# Mutating a minibinder against a Butyrivibrio helix-turn-helix protein

The target is a helix-turn-helix protein from Butyrivibrio.

Target sequence: MADTPLTKQLRMLRKRHHYTQKKVSDYIGTTRANYSHYETGITIPSNDILNKLSILYEVPLMHLIKLSAVSKKEELEKLKQGGFDGLFIDNPMSSSLDPLYLEFINNCPEMSDRELKEWMEPEDLELIYYYHQLSPQNKNMATEMVRLIVRNNRNTNE

Starting binder: SLLERLIRLLRRKEREYQRLEREYEELAEEAEESEDDEEEEEEIFERLIGLEDAEDRIAVNMRKIAILIAAIARNQ

Predicted structure:
């Protein structure tokens, strides 16, 4: 990932406050791995996340929003030039624009409890049982790995 | 093939990431035990930051490898 104005600022602010990524992720209510994705540019933080960070880091929210907008514009310019680093904004392969993530967002949040129970298969209980035993960091890693496997299966079977 | 090599590389990076994560967890427990020793707390903090930075570099590389794998598979 290319560093952007936003990612550089987030890392600098965190280190100035002598926070670990763990401390920041706990404050904003996410996993350390998810927060890492904000600092590496894998995921673009929502304005809701930027608000929490502005409070924690004691900087104006609008400052972070402007940096996010500038960062998006720079990544779009890299994509137009065909650079590898430009693949992470508006590219379906980036984590925030991943087709599998978008598919999940469009389908699962709208399921009722009954629909979810009917959607689940008996084998899912074993996977869910193990998943609940994972650390927060390993839960995030497991999700990333499953997404990669799903993508590989779809491509391999074509 | 290039695709097979990239998949093996991704698996190797995943194992490296897991090793660092285990080290991070052990060090984080050590940090809780040293709360009354300011010098030791600072040393552990610097090591935690170093591990976080190393994990971030691996995560970026893994994402780049995954993107390249998907692009190659899509163009076959």
């Amino acid at each position: 990932m290319a560093d952007t104005p936003l990612t550089k600022q987030l890392r600098m602010l965190r280190k100035r406050h002598h926070y670990t990524q763990k401390k920041v992720s706990d404050y904003i209510g996410t996993t350390r791995a998810n927060y890492s994705h904000y600092e590496t540019g894998i995921t673009i933080p929502s304005n809701d996340i930027l608000n929490k960070l502005s409070i924690l880091y004691e900087v104006p929210l609008m400052h972070l929003i402007k940096l996010s907008a500038v960062s998006k514009k720079e990544e779009l310019e890299k994509l137009k030039q065909g650079g590898f680093d430009g693949l992470f904004i508006d590219n379906p392969m980036s984590s925030s624009l991943d087709p599998l993530y978008l598919e999940f967002i469009n389908n699962c949040p709208e399921m009722s409890d009954r629909e979810l129970k009917e959607w689940m298969e008996p084998e899912d209980l074993e996977l869910i049982y193990y998943y609940h035993q994972l650390s927060p960091q390993n839960k995030n890693m497991a999700t990333e790995m499953v997404r990669l496997i799903v993508r590989n299966n779809r491509n391999t079977n074509e | 093939s290039l695709l097979e090599r990239l998949i093996r590389l991704l698996r190797r990076k995943e194992r490296e990431y897991q090793r660092l994560e285990r080290e991070y967890e052990e060090l984080a427990e050590e940090a809780e035990e040293s709360e009354d020793d300011e010098e030791e707390e600072e040393e552990i903090f610097e090591r935690l930051i170093g591990l976080e930075d190393a994990e971030d570099r691996i995560a970026v590389n893994m994402r780049k490898i995954a993107i390249l794998i998907a692009a190659i598979a899509r163009n076959q």

Nothing here is measured in a laboratory: all structures and effects on binding are computed predictions.

## The binder's second helix

Is E52Q a mutation I'd regret ordering? Probably; predicted binding is far worse than for the parent, the best design so far. Binder Glu52 forms a salt bridge with target Arg14, rests against Thr20 and Gln21, and hydrogen-bonds to the Gln21 backbone. The variant has no reliable pose. Glutamine is similar in size but neutral, suggesting that the charge matters.

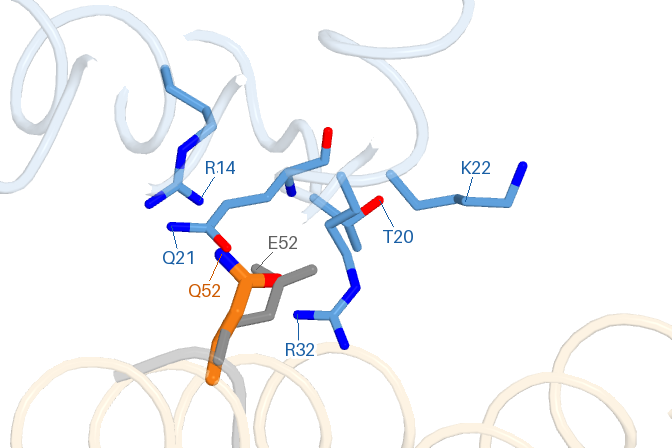
E52Q on the parent's pose, with the old side chain gray, the new one orange, and target residues including Arg14 and Gln21 blue. The close-ups each come from a single predicted structure, whose polar contacts are dashed; some don't hold up in repeat predictions, and the text doesn't count them.

Does E55D+V60I+K64E help, hurt or do neither? It hurts predicted binding and leaves the pose uncertain. The mutations shorten the acid paired with target Arg32, enlarge the valine against target Met1 and Thr40, and reverse the charge beside target Phe84 and Phe88. Any could be responsible.

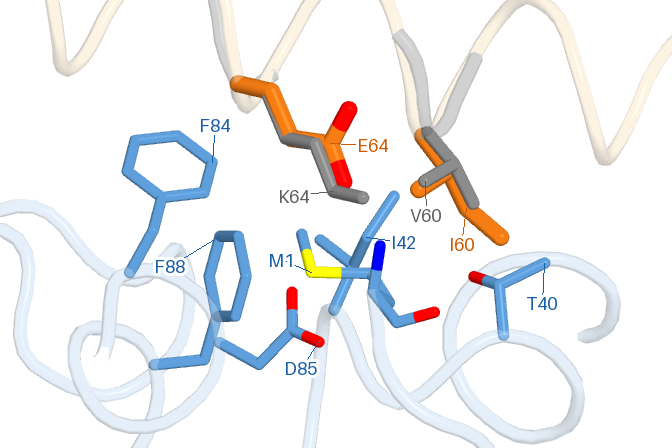
V60I and K64E on the parent's pose, near target Met1, Thr40, Phe84 and Phe88.

Would F45Y be preferred over the parent? Yes, it is predicted to bind better and becomes the new parent. Tyrosine preserves the ring's packing against target His18, Tyr19 and Thr20, and its hydroxyl may suit these polar neighbours. As the pose shifts, binder Tyr24 gains contact with target Lys22, while binder Ile49 and Ile67 lose their packing against target Thr20 and Phe88, respectively.

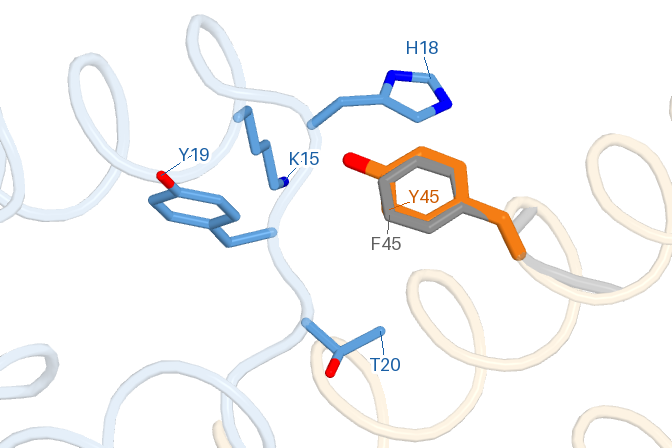
F45Y near target His18, Tyr19 and Thr20, with the old binder overlaid on the new pose.

True or false: K64I+A71I+R74A changes binding very little? False; modelled binding deteriorates, so the parent stays. There, binder Lys64 lies against target Asn107, and binder Ala71 grazes target Leu100 and Glu103. Neither isoleucine finds a steady partner in the shifted pose, and position 74 has none before or after. Losing the lysine contact may contribute.

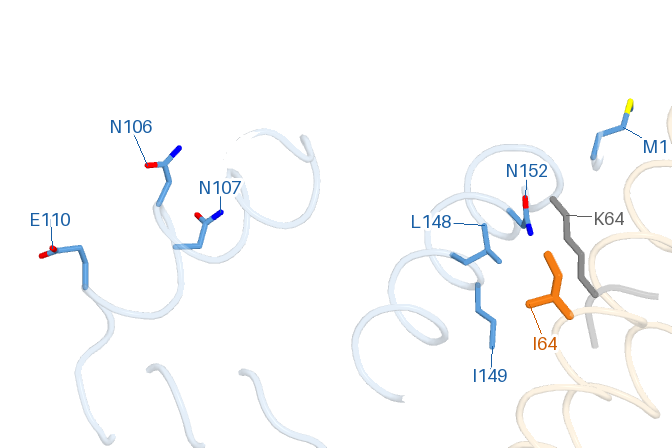
K64I with target Met1, Asn107 and Glu110.

Does I49W+A70M bind more tightly than the parent? No, computed binding is weaker. Binder Ile49 only brushes the target, whereas Trp49 meets target His18 and Thr20 and hydrogen-bonds to the Tyr19 backbone. However, the pose shifts and binder Tyr45 loses its packing against Tyr19, so the large ring may disturb its neighbour. Position 70 has no lasting contact either way.

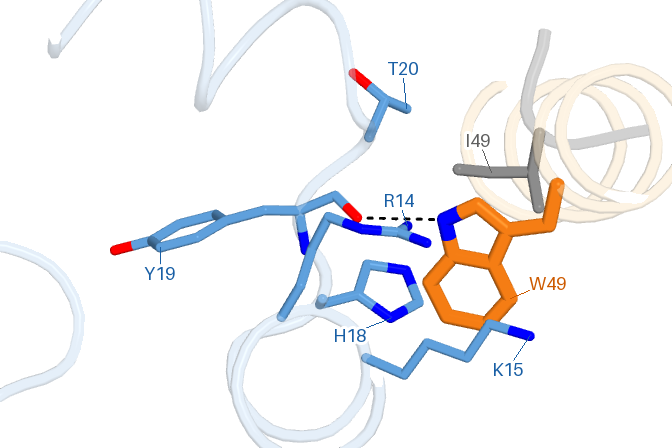
I49W with target His18, Tyr19 and Thr20.

Would I regret ordering Y45H+N61Y? Probably; binding is expected to be much worse. Binder His45 keeps target His18 and Thr20 and bonds to the His18 backbone, but gives up Tyr19. Where Asn61 skims target Glu110, Tyr61 packs against it and Asn107, bonding to the latter's backbone. Binder Glu52 also gains contacts in the shifted pose, so the contacts do not readily explain the drop.

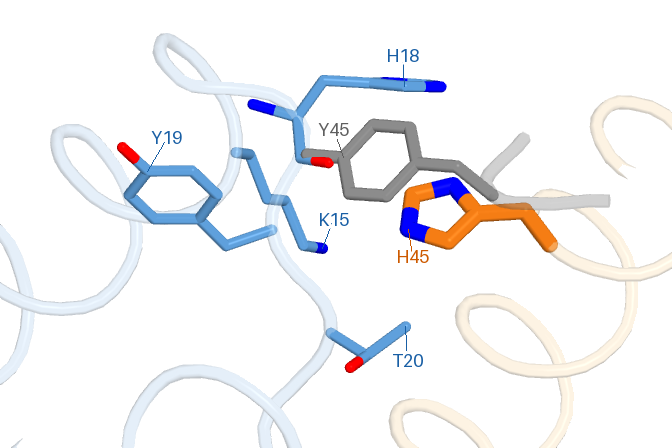
Y45H with target His18, Tyr19 and Thr20.

How does V60A rate: helpful, harmful or neutral? Harmful, with a large predicted loss. Binder Val60 sits against target Met1 and Thr40, and the alanine variant cannot be placed with confidence. A lone methyl group is probably too small to maintain that packing.

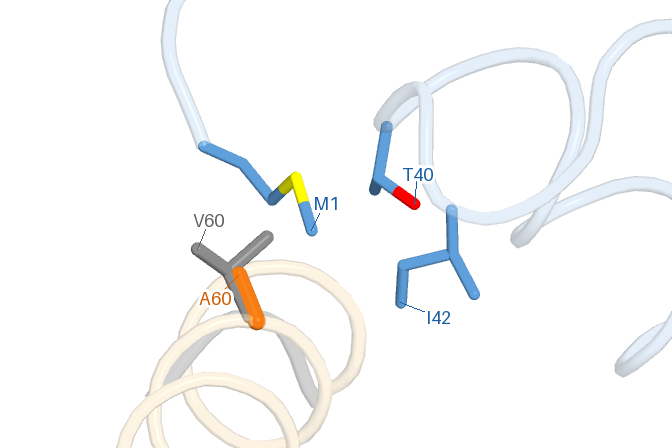
V60A on the parent's pose, near target Met1, Thr40 and Ile42.

## The binder's first helix

Would R5S+Y24R+A59G be preferred for engaging the target? No, the parent is predicted to bind far better. Binder Arg5 touches target Trp119 and pairs with Asp124, binder Tyr24 lies along target Lys22 and Arg32, and binder Ala59 grazes target Ile42. The variant has no dependable pose. A lost salt bridge, repulsion between positive charges and a helix loosened by glycine are all plausible causes.

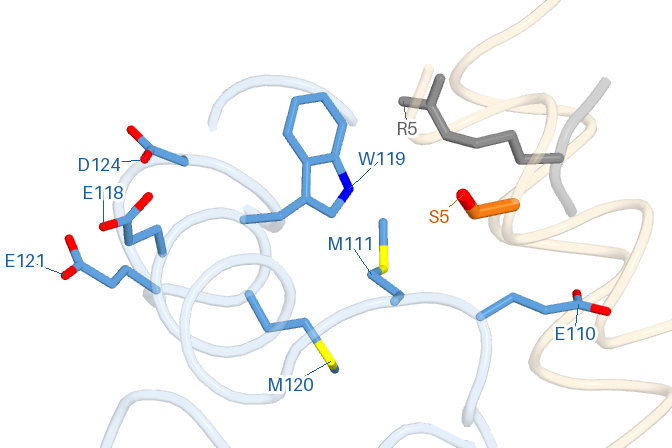
R5S with target Trp119 and Asp124.

True or false: Y24W makes little difference to binding? False; predicted binding falls sharply, and no convincing pose emerges. Tryptophan is aromatic too, but its larger double ring may not fit where tyrosine lies against target Lys22 and Arg32.

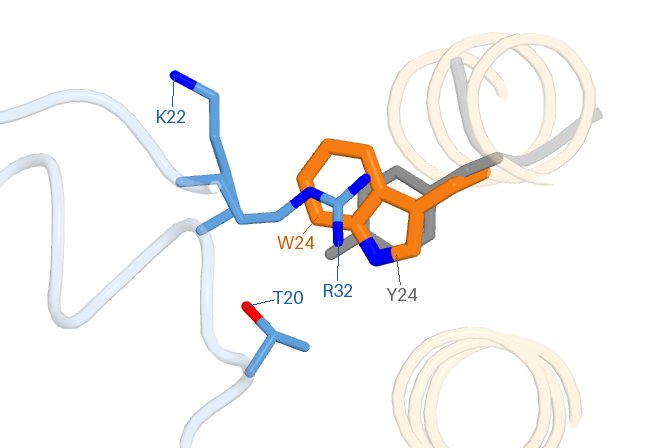
Y24W on the parent's pose, near target Lys22 and Arg32.

Does A31Y hold the target more tightly than the parent? Yes, modelled binding is tighter, and the mutation is kept. Binder Ala31 has no steady contact, while tyrosine just reaches target Thr20. Binder Tyr17 also gains a hydrogen bond to target Arg32, so some benefit may be indirect.

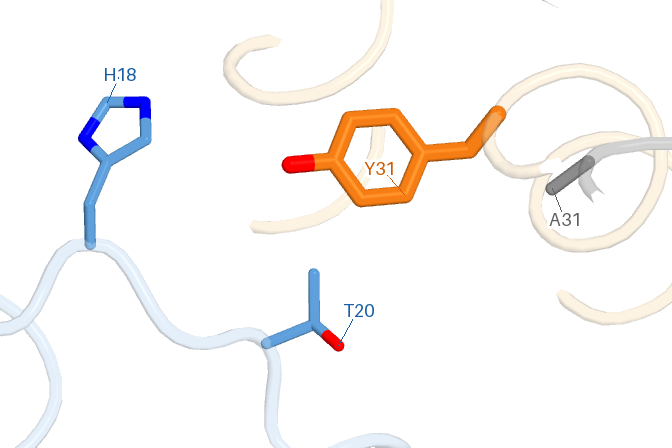
A31Y with target His18 and Thr20.

Is Y24E an order I'd regret? Probably; predicted binding gets worse. Binder Glu24 forms a salt bridge with target Arg32, and binder Tyr45 and Glu52 gain hydrogen bonds to the target backbone. The ring's packing against target Lys22 and Arg32 is lost, however, and appears to be worth more than a complementary charge.

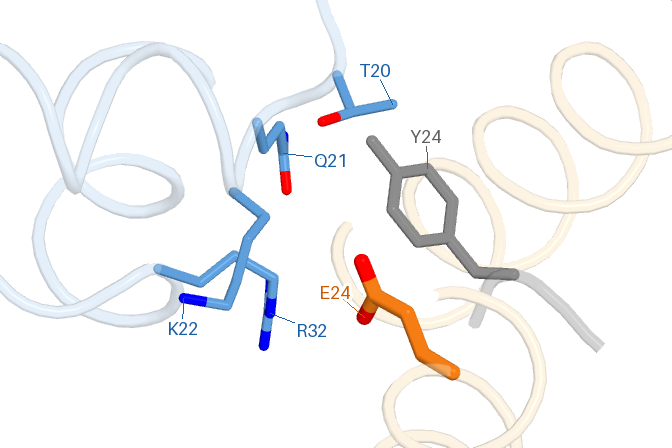
Y24E with target Lys22 and Arg32.

## Around target Met1 and Ile42, and the periphery

Does E21D+R63H help, hurt or leave binding alone? It helps in the prediction, and both mutations carry forward. Binder Asp21 retains the salt bridge to target Arg32. His63 keeps the arginine's contact with target Ile42 but not Met1, and binder Tyr17 loses its bond to Arg32. These contacts leave the gain unexplained.

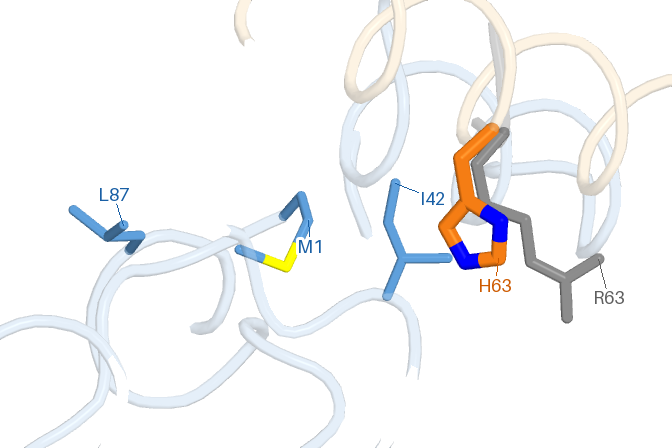
R63H with target Met1, Ile42 and Leu87.

Would R57N be preferred over the parent? No; neither is predicted to bind better, so Arg57 stays. It only brushes target Glu110, and asparagine makes no lasting contact, suggesting that there is little to lose here.

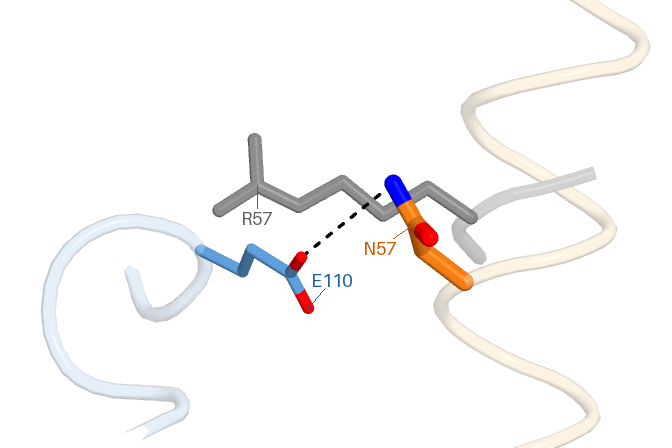
R57N with target Glu110.

True or false: V60Y changes binding very little? True, as computed, and valine is retained. Binder Tyr60 keeps target Met1 and trades Thr40 for Ala2 and Ile42, while binder Lys64 gains a hydrogen bond to the backbone of target Cys108. The new contacts seem to offset the lost one.

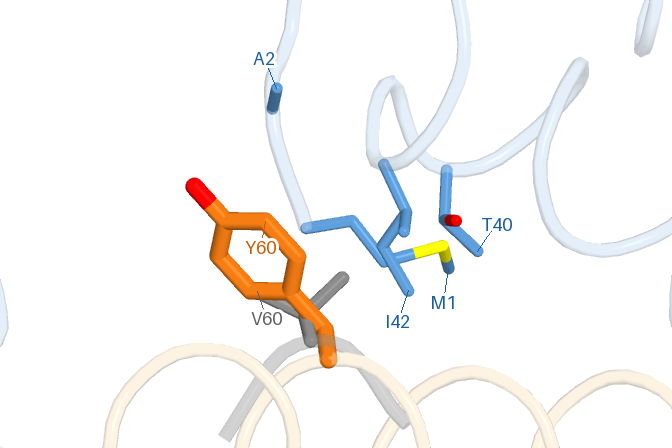
V60Y with target Met1, Ala2, Thr40 and Ile42.

Does E14Q+E26R+A73R bind more tightly than the parent? Yes, it is predicted to, and it becomes the parent. The pose shifts, but none of these positions steadily touches the target before or after, so direct contacts offer no explanation. Making this acidic binder less negative might alter long-range electrostatics.

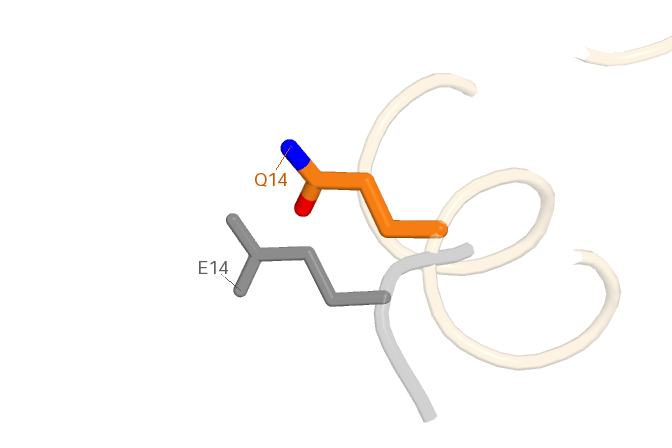
E14Q, with no target residue close enough to draw.

## Both helices along the target surface

Would I regret ordering A28I+I49M+E55L? No, predicted binding improves, and all three are kept. Glancing contacts become firmer packing, with binder Ile28 against target Thr20 and Lys22 and binder Met49 against Thr20. Leu55 gives up the salt bridge to target Arg32 and only grazes it.

Elsewhere on the binder, Tyr17 regains its bond to Arg32, Tyr24 bonds to the Lys22 backbone, and Tyr31 settles against Thr20. Binder Leu48 and Glu52 leave Thr20, and binder Asp53 loses its salt bridge to target Lys15. Nonpolar packing may outweigh the lost charge pairs, though this round cannot divide the credit.

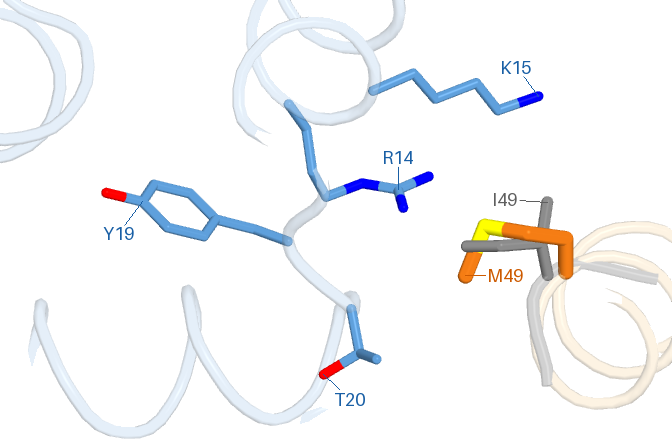
I49M with target Arg14, Lys15, Tyr19 and Thr20.

Is N61Q+K64F+I72V helpful, harmful or neutral? Harmful to modelled binding. Binder Lys64 rests against target Met1, whereas phenylalanine finds no steady partner. The pose shifts, and binder Val60 loses Met1 too. Positions 61 and 72 lack stable contacts throughout, making the loss around Met1 a plausible cause.

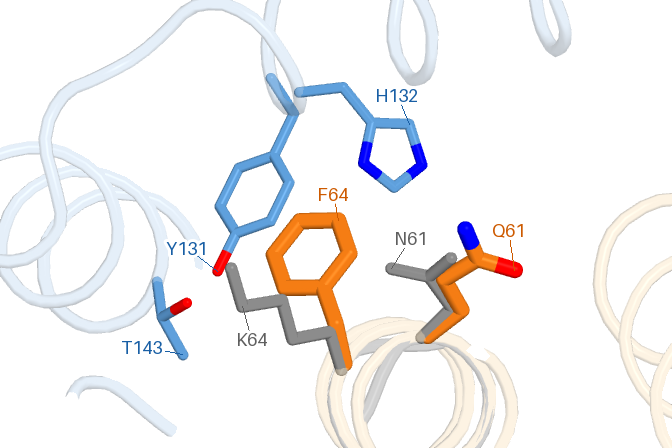
K64F and N61Q with target Tyr131, His132 and Thr143, the old binder overlaid on the new pose.

Would L55E be preferred for engaging the target? No, the parent is expected to bind better. Glutamate restores the salt bridge to target Arg32, but the pose shifts and binder Tyr17 loses its hydrogen bond to that arginine, perhaps through competition. This reversal isolates position 55 and favors leucine in this background.

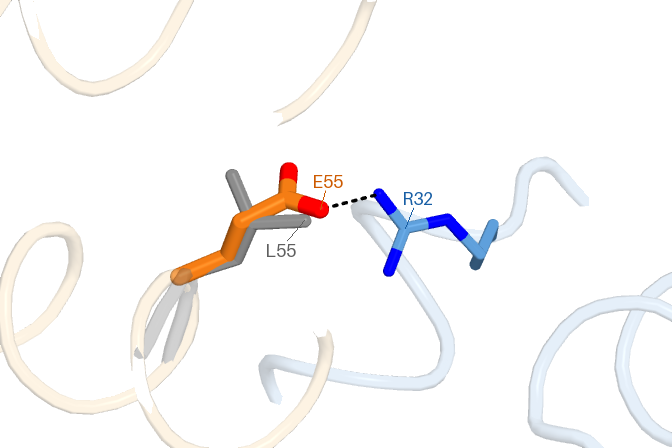
L55E with target Arg32, the old binder overlaid on the new pose.

True or false: Y17W+M49W+V60L leaves binding nearly unchanged? False; predicted binding deteriorates, and the binder adopts a different pose. Trp17 replaces the hydrogen bond to target Arg32 with faint contact at Arg32 and Ala33. Position 49 moves from target Thr20 to Arg14 and Lys15, and position 60 keeps target Met1 but swaps Thr40 for Ile42. The combined bulk may be hard to accommodate.

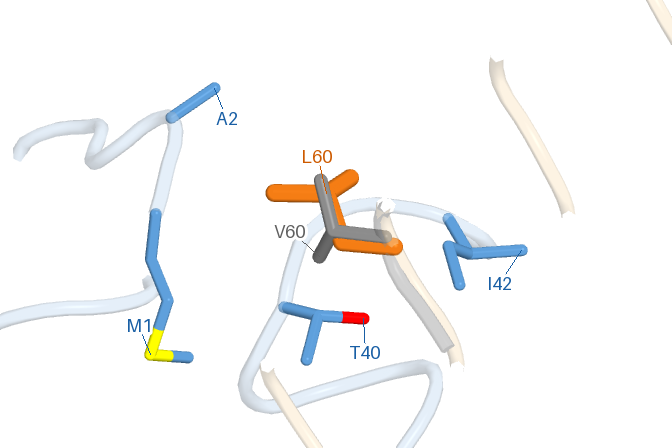
V60L with target Met1, Thr40 and Ile42, the old binder overlaid on the new pose.

## The whole interface

The best design comes from the A28I+I49M+E55L round and also carries F45Y, A31Y, E21D+R63H and E14Q+E26R+A73R. It is predicted to bind far better than the start, with a confidently modelled interface.

Final binder: SLLERLIRLLRRKQREYQRLDREYERLIEEYEESEDDEEEEEEIYERLMGLEDALDRIAVNMHKIAILIAAIRRNQ

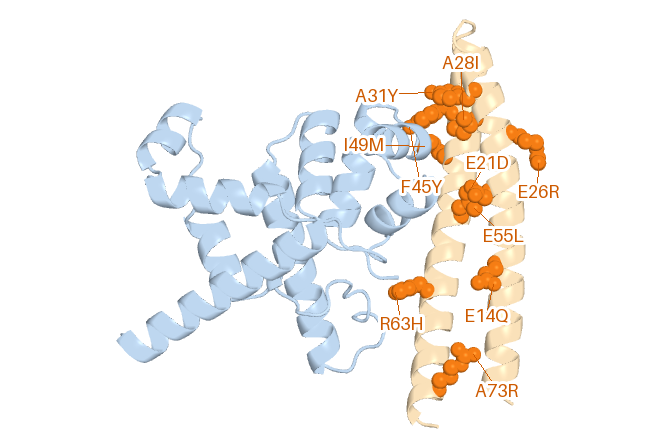
The final complex, with the target pale blue, the binder pale orange and side chains that differ from the start as orange spheres.

Around target His18, Thr20 and Lys22, the predictions favor aromatic and nonpolar side chains. Single mutations support tyrosine at binder positions 24, 31 and 45, while Ile28 and Met49 are supported only as part of a group. At target Arg32, the favored arrangement has an acid at binder position 21, a hydrogen bond from Tyr17, and leucine rather than glutamate at 55.

They also favor glutamate at binder position 52, facing target Arg14, and at least valine's bulk at 60, beside target Met1. Binder Asp56 hydrogen-bonds to target Gln21 and Ser36 despite lying near Glu39, but is never varied. Binder His63, Lys64, Ile67 and Leu68 cover the nonpolar target residues Met1, Ile42, Phe84, Leu87 and Phe88.

The predictions argue against glutamine at 52, alanine at 60, and tryptophan or glutamate at 24. Tryptophan at 49 and replacements for Lys64 also deserve caution, although they appear only in combinations. On this target, an added salt bridge or hydrogen bond need not improve predicted binding when it displaces an existing contact.